Student: Which surface does this binder cover? The target is the formylmethanofuran dehydrogenase subunit E region from Synergistota, and the binder is a 64-residue minibinder.

Target: MNYGRFASYEDFLKELEQFHGKMAPGGVLGLQMVNLAWELLPPGIEMDVICETRKCLTDAIQLLTPCTVGNHWLKVVDTGRFAAVFYDKRTGKGVRISLSTEKLKNFPVIHDWFFKLTPKKDQSLEAILGEICRAGYDILDHRPVQVDPQVFKPRDKTPPVVCPICGEAYPPAHGDRCRGCQGVTDGTFR

Starting binder: MTTEEEDRREADAYIPNLERQLAKYKSGESTKKQAMRIFDFAIAWSDYPYARRRYEELYREVKQ

Predicted starting complex, target first:
């Protein structure tokens, strides 16, 4: 098992808990998913990631890999599925790895935790983490994918301009006013 | 780069990893299931006929 920048599983767990704000077994699922991607993809690729959930999987990816939301090597496309696409940033060729609901039937502690079938007071964090580690890749599905070239094209480096409506800086590629003034936040805050 | 050059480049990058995984399987360091997972993916992932053919040749040593 490769722990990325961490010397051990325990060091990864400690940092995951601090980064996430509490212990999140989904981050340990993320450790398994990242390791499977490293095993399947050719060595030496420059790997980018599309994560399909906003949960702790993104935290695991950012802690284990150089990919962050801020550097755009990690993108979030929130389908809500516990899955991620790991791909070569030069070609878009990669692997989609997902948590398999069919395979979880063989791992009742993980299954019951993931689907919230057991009251939280009856759950053992040690048992959940232990079963995730024992399961390894046996709870995962994977398939080859081709990422759309639009996803990995070079970023626009044009300097920001001032929005004529609100006076805030924004990327001119977004139009003649910022997306806030175009109404993108109307469903989220006022 | 020609399509044949791209094919050879993929094979040169990926075959050493598959040979390492095959060696782990033959030594008992990994299981048949673990080896098959990697080879099945490599064959499905490849767009190139020479690279894929080489992966299939190595894979036969797992399937025996």
């Amino acid at each position: 098992m490769n722990y990325g920048r961490f010397a051990s599983y325990e060091d990864f767990l400690k940092e995951l808990e601090q980064f996430h704000g509490k212990m999140a077994p989904g981050g340990v699922l993320g450790l398994q998913m990242v390791n499977l991607a490293w095993e399947l993809l050719p060595p030496g690729i420059e790997m980018d990631v599309i994560c399909e959930t906003r949960k702790c999987l993104t935290d695991a990816i950012q802690l284990l890999t150089p990919c962050t939301v801020g550097n755009h090597w990690l993108k979030v496309v929130d389908t809500g599925r516990f899955a991620a696409v790991f791909y070569d940033k030069r070609t878009g060729k990669g692997v989609r790895i997902s948590l398999s609901t069919e395979k979880l039937k063989n791992f009742p502690v993980i299954h019951d935790w993931f689907f919230k079938l057991t009251p939280k007071k009856d759950q053992s964090l040690e048992a959940i983490l232990g079963e995730i580690c024992r399961a390894g890749y046996d709870i995962l599905d994977h398939r080859p994918v081709q990422v759309d070239p639009q996803v990995f094209k070079p970023r626009d480096k044009t300097p920001p301009v001032v929005c004529p409506i609100c006076g805030e800086a924004y990327p001119p590629a977004h139009g003649d006013r910022c997306r806030g003034c175009q109404g993108v936040t109307d469903g989220t805050f006022r | 780069m020609t399509t044949e050059e791209e094919d050879r480049r993929e094979a040169d990058a990926y075959i050493p990893n598959l040979e390492r995984q095959l060696a782990k399987y033959k030594s008992g360091e990994s299981t048949k299931k673990q080896a098959m997972r990697i080879f099945d993916f490599a064959i499905a992932w490849s767009d190139y006929p020479y690279a894929r053919r080489r992966y299939e040749e190595l894979y036969r040593e797992v399937k025996q």

Tutor: It covers a helix end and loop, E39 to P43, and neighboring strands bearing K93, V95, H142 and P144. The patch is largely nonpolar, with charges around it. Every structure and binding outcome here is computed rather than measured.

Student: Binder A44, on helix 2, only grazes target P144. What does A44K do?

Tutor: Predicted affinity is essentially unchanged. Lysine also just brushes P144, so the mutation is not kept.

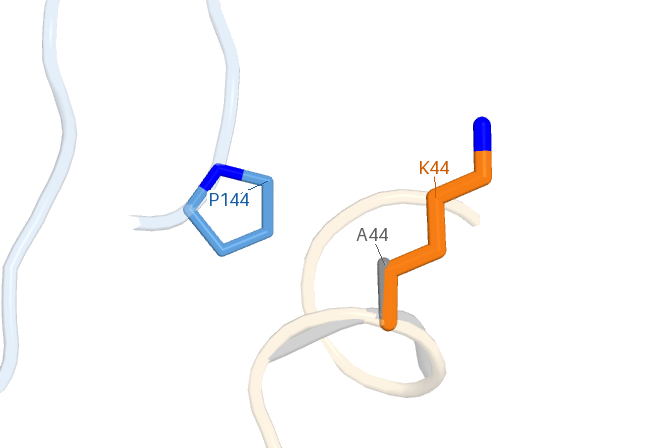
A44K beside target P144, with the old side chain gray, the new one orange and target residues blue. Each close-up shows one of several predicted models, with close polar atoms joined by dashes; the text counts only contacts that most of the models share.

Student: What about A44Y with W45F? Binder W45 rests against target P42, K93 and P144.

Tutor: The pair is predicted to diminish binding. No reliable pose emerges, so contacts cannot explain the loss.

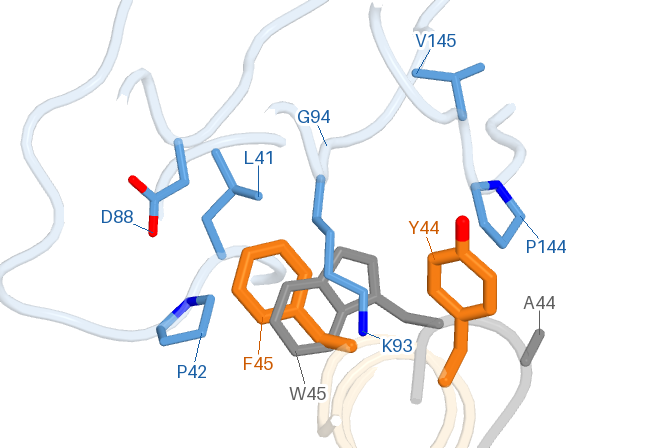
W45F and A44Y near target P42, K93 and P144.

Student: On binder helix 1, N17 lies against target P43. How does N17H fare?

Tutor: Predicted affinity rises, making this the best design so far. Histidine keeps the P43 contact and hydrogen-bonds to the target backbone at E39. Its ring probably suits a spot offering both a proline surface and a polar backbone.

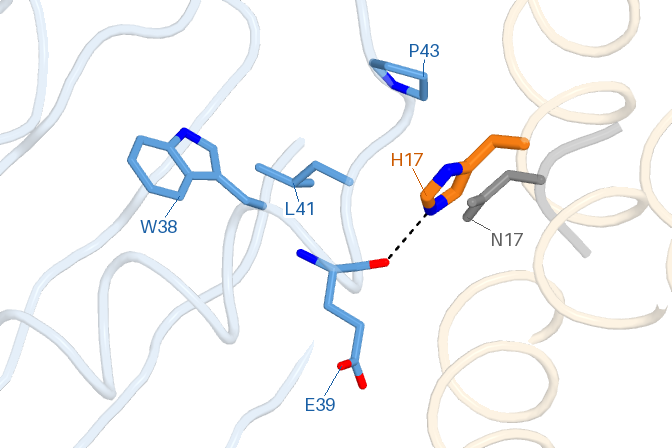
N17H near target E39 and P43.

Student: Next are Y14V and F41L. Binder Y14 hydrogen-bonds to the backbone of target L40 and touches P42, while binder F41 sits among target L40, L41, V95 and P144.

Tutor: Predicted affinity falls sharply, with no trustworthy pose. Losing both aromatic rings may leave too little nonpolar contact, but their effects cannot be separated.

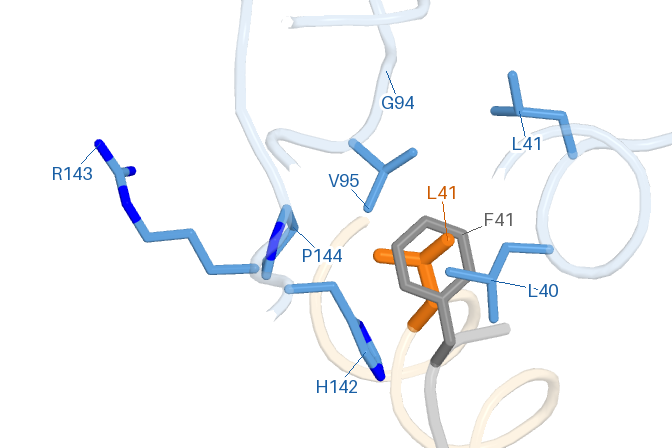
F41L near target L40, L41, V95 and P144.

Student: And Q21H with R52K? Neither binder residue touches the target consistently.

Tutor: Together they are predicted to boost binding, and both are kept. H21 merely grazes target E39, and K52 on helix 3 has no lasting contact, so the gain is unexplained.

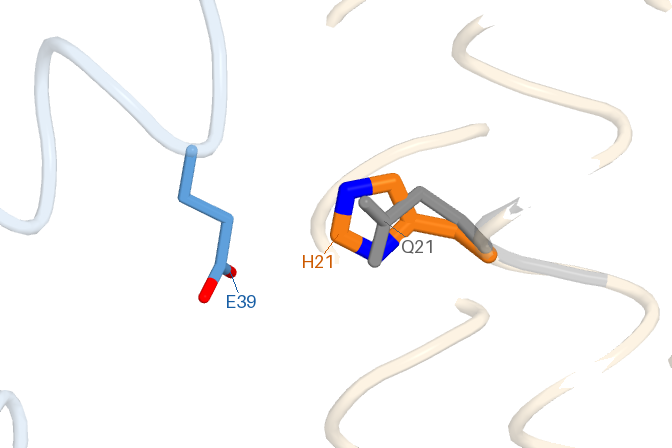
Q21H beside target E39.

Student: What if H17D accompanies F41L? Binder H17 meets target E39 and P43, and F41 occupies that nonpolar patch.

Tutor: This is predicted to diminish binding greatly, and the pose is uncertain. Aspartate might be repelled by E39, or leucine might fill the patch poorly.

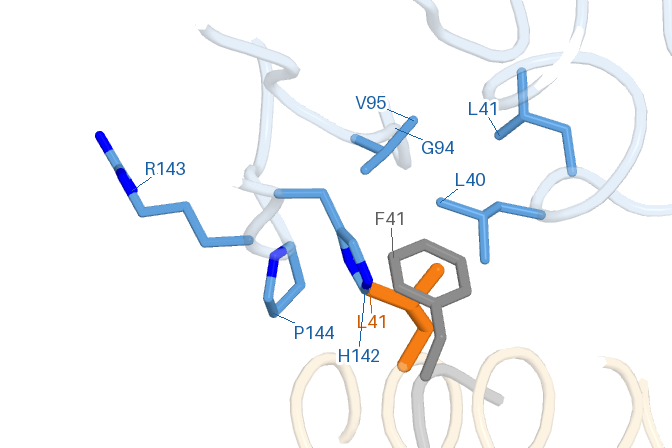
F41L among target L40, V95 and P144.

Student: How about Y14W with W45M? Binder Y14 contacts target L40 and P42, and W45 contacts P42, K93 and P144.

Tutor: Predicted affinity rises, and both join the best design so far. W14 gives up the hydrogen bond but lies across target L40, L41 and P42, while M45 meets G94 and P144. Binder H17 also gains L41 and P42, and R20 reaches P43. Helix 1 may sit more snugly on the loop, though neither mutation can take sole credit.

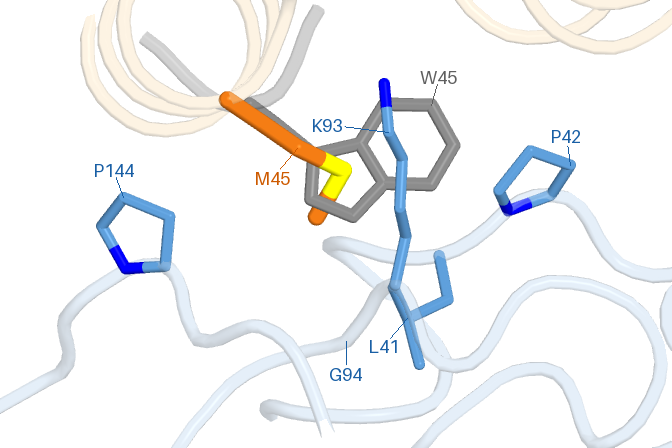
W45M near target P42, K93, G94 and P144.

Student: Then M45A with R53Q? Binder M45 touches target G94 and P144, while R53 has no stable contact.

Tutor: Predicted affinity holds level, and neither is kept. A45 still touches P144, and its backbone hydrogen-bonds to target K93, while Q53 stays uninvolved. Position 45 apparently needs little bulk.

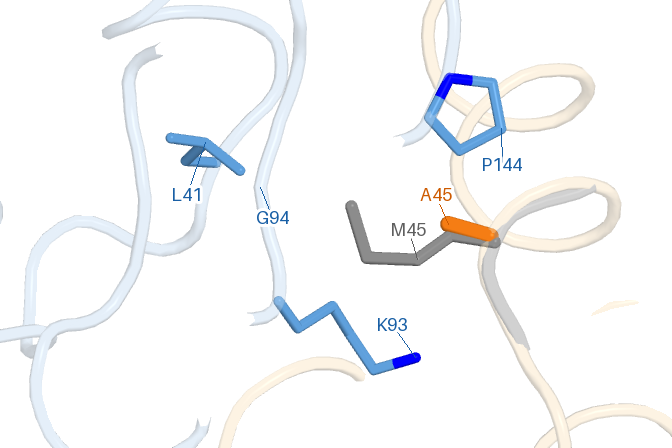
M45A near target K93, G94 and P144.

Student: Binder F41 now contacts target L40, L41, V95, H142 and P144. What does F41Y do?

Tutor: It is predicted to diminish binding severely. Tyrosine hydrogen-bonds to target H142 and the backbone of H142 and R143, but loses L41, and binder W14 loses L40. Accommodating the hydroxyl may disturb the packing, and the new bonds may not repay the cost of stripping away its water.

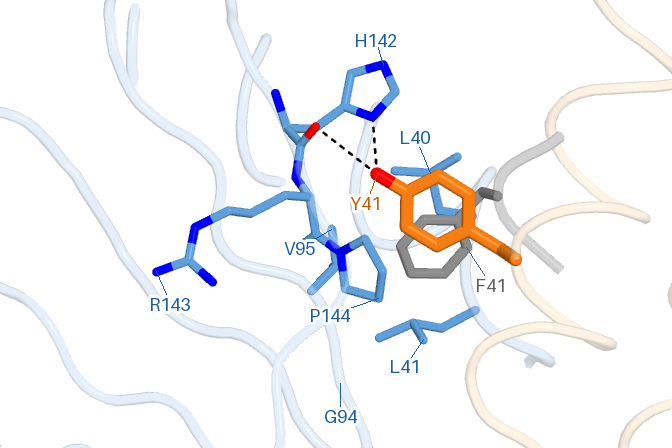
F41Y near target L40, H142 and R143.

Student: And F41W in that same patch, with K33R? Binder K33 forms a salt bridge with target D138.

Tutor: Predicted affinity falls steeply. W41 hydrogen-bonds to the L40 backbone and reaches R143 but loses L41. R33 holds no steady contact, and binder R37 leaves target Y137. An oversized ring, the lost bridge or both could be responsible.

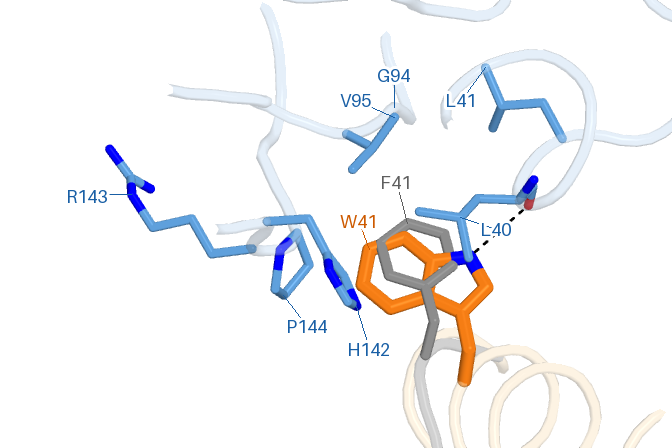
F41W near target L40, V95 and R143.

Student: What about F41M there, with R20K? Binder R20 leans on target P43.

Tutor: The combination is predicted to diminish binding. K20 lets go of P43, M41 trades target L41 for R143, and binder R37 again leaves Y137. Either mutation could weaken the packing.

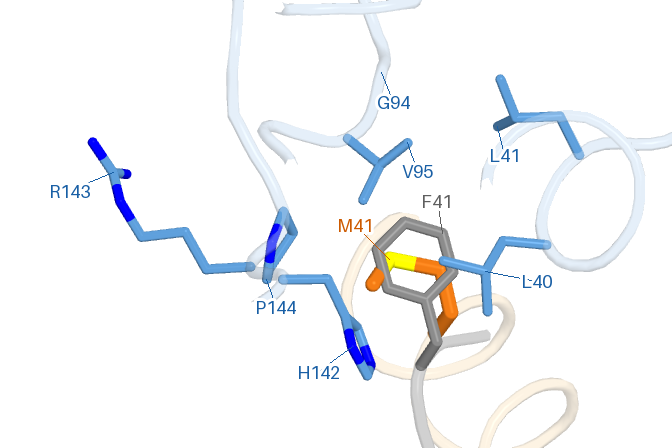
F41M near target L40, L41 and R143.

Student: Binder Q34, on helix 2, only skims target E39. How does Q34R fare?

Tutor: It is predicted to boost binding and becomes the best design so far. Arginine lies along E39 and forms a salt bridge, probably because it supplies reach and positive charge that glutamine lacks.

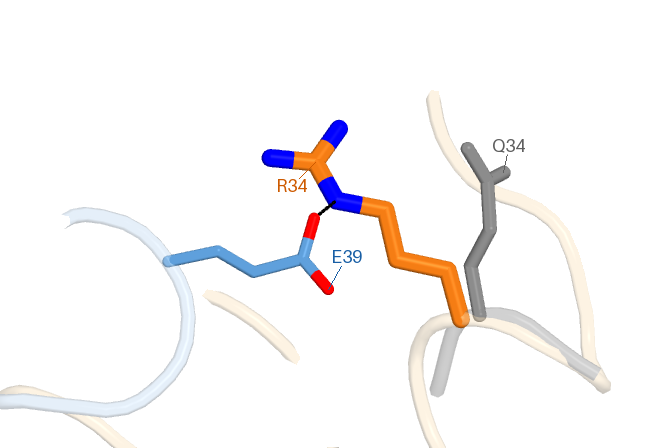
Q34R beside target E39.

Student: Suppose E10F comes with R34Q. Binder E10 pairs with target K93, and R34 with E39.

Tutor: Predicted affinity falls a long way. F10 touches K93 without a complementary charge, and Q34 hardly reaches E39. Undoing the arginine's gain likely explains part of this, but the share due to E10F is not isolated.

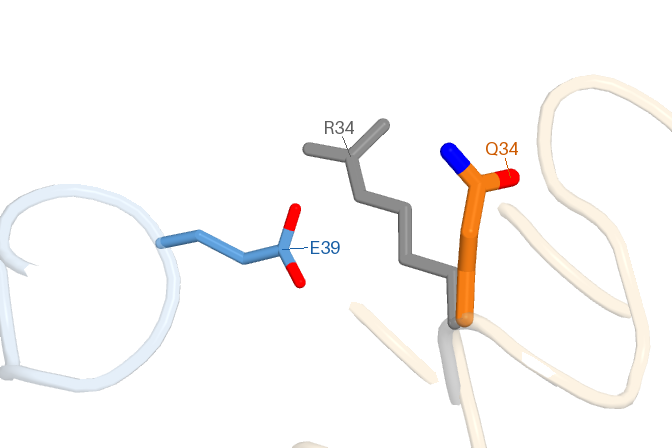
R34Q beside target E39.

Student: What does F41M do alone? Binder F41 currently rests on target L40, V95 and P144.

Tutor: Predicted affinity falls, even though methionine keeps those contacts and adds H142 and R143. A flexible chain presumably fits less well than a rigid, flat ring, however many residues it touches.

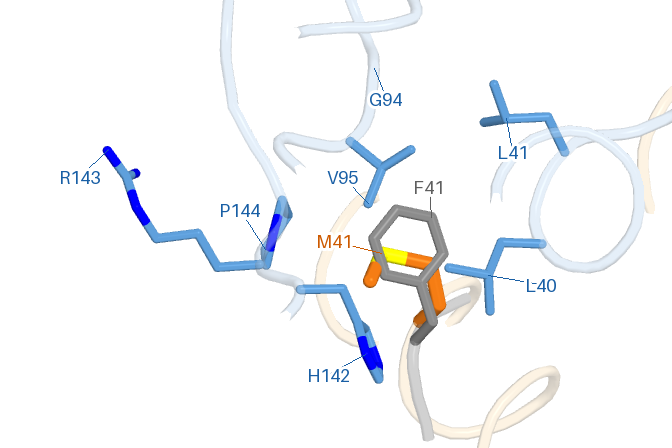
F41M near target V95, H142, R143 and P144.

Student: And H17I? Binder H17 hydrogen-bonds to the target backbone at E39 and L41, and lies against L41, P42 and P43.

Tutor: This is predicted to diminish binding drastically, leaving no dependable pose. Isoleucine's side chain cannot make those hydrogen bonds, which is a plausible cause.

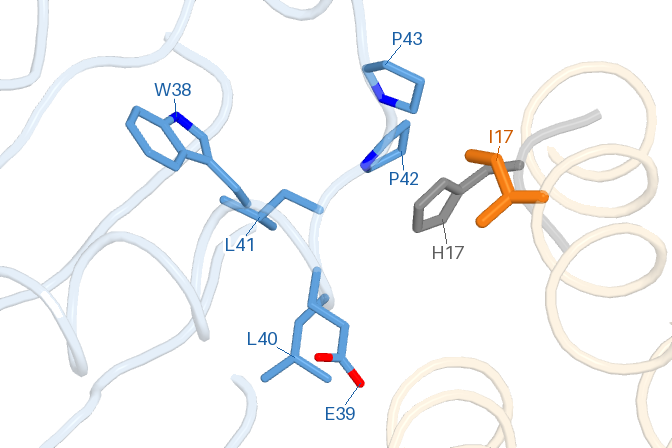
H17I near target E39, L41, P42 and P43.

Student: Which design is best overall?

Tutor: The one carrying Y14W, N17H, Q21H, Q34R, W45M and R52K. Its interface is confidently modelled, and its predicted affinity is far above that of the start.

Final binder: MTTEEEDRREADAWIPHLERHLAKYKSGESTKKRAMRIFDFAIAMSDYPYAKRRYEELYREVKQ

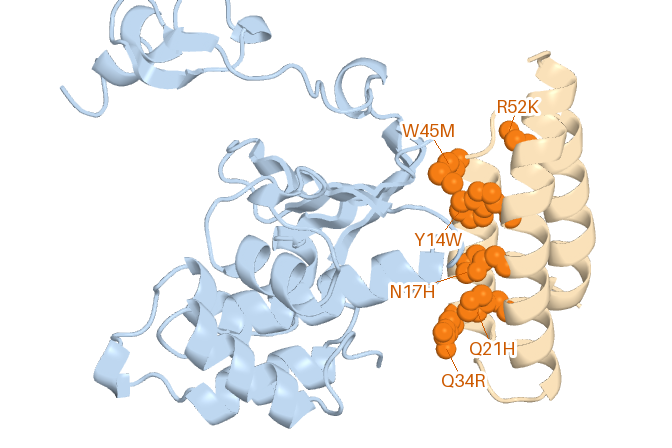
The final complex, with the target pale blue, the binder pale orange and side chains that differ from the start as orange spheres.

Student: So what does this target want from a binder?

Tutor: The predictions favor phenylalanine at binder position 41, against target L40, V95 and P144, and histidine at 17, where it both packs on the loop and bonds to its backbone. Tryptophan at 14 and methionine at 45 are favored as a pair, although 45 seems to tolerate alanine.

Around that core, they favor arginine at 34 facing target E39. The best design also pairs binder R37 with E39, K33 with D138, and E10 and D47 with K93, though these bridges are not tested singly.

They disfavor tyrosine or methionine at 41 and isoleucine at 17. Leucine or tryptophan at 41 and aspartate at 17 also look risky, but appear only alongside other mutations. Above all, the predictions argue against trading a well-fitting ring for extra contacts.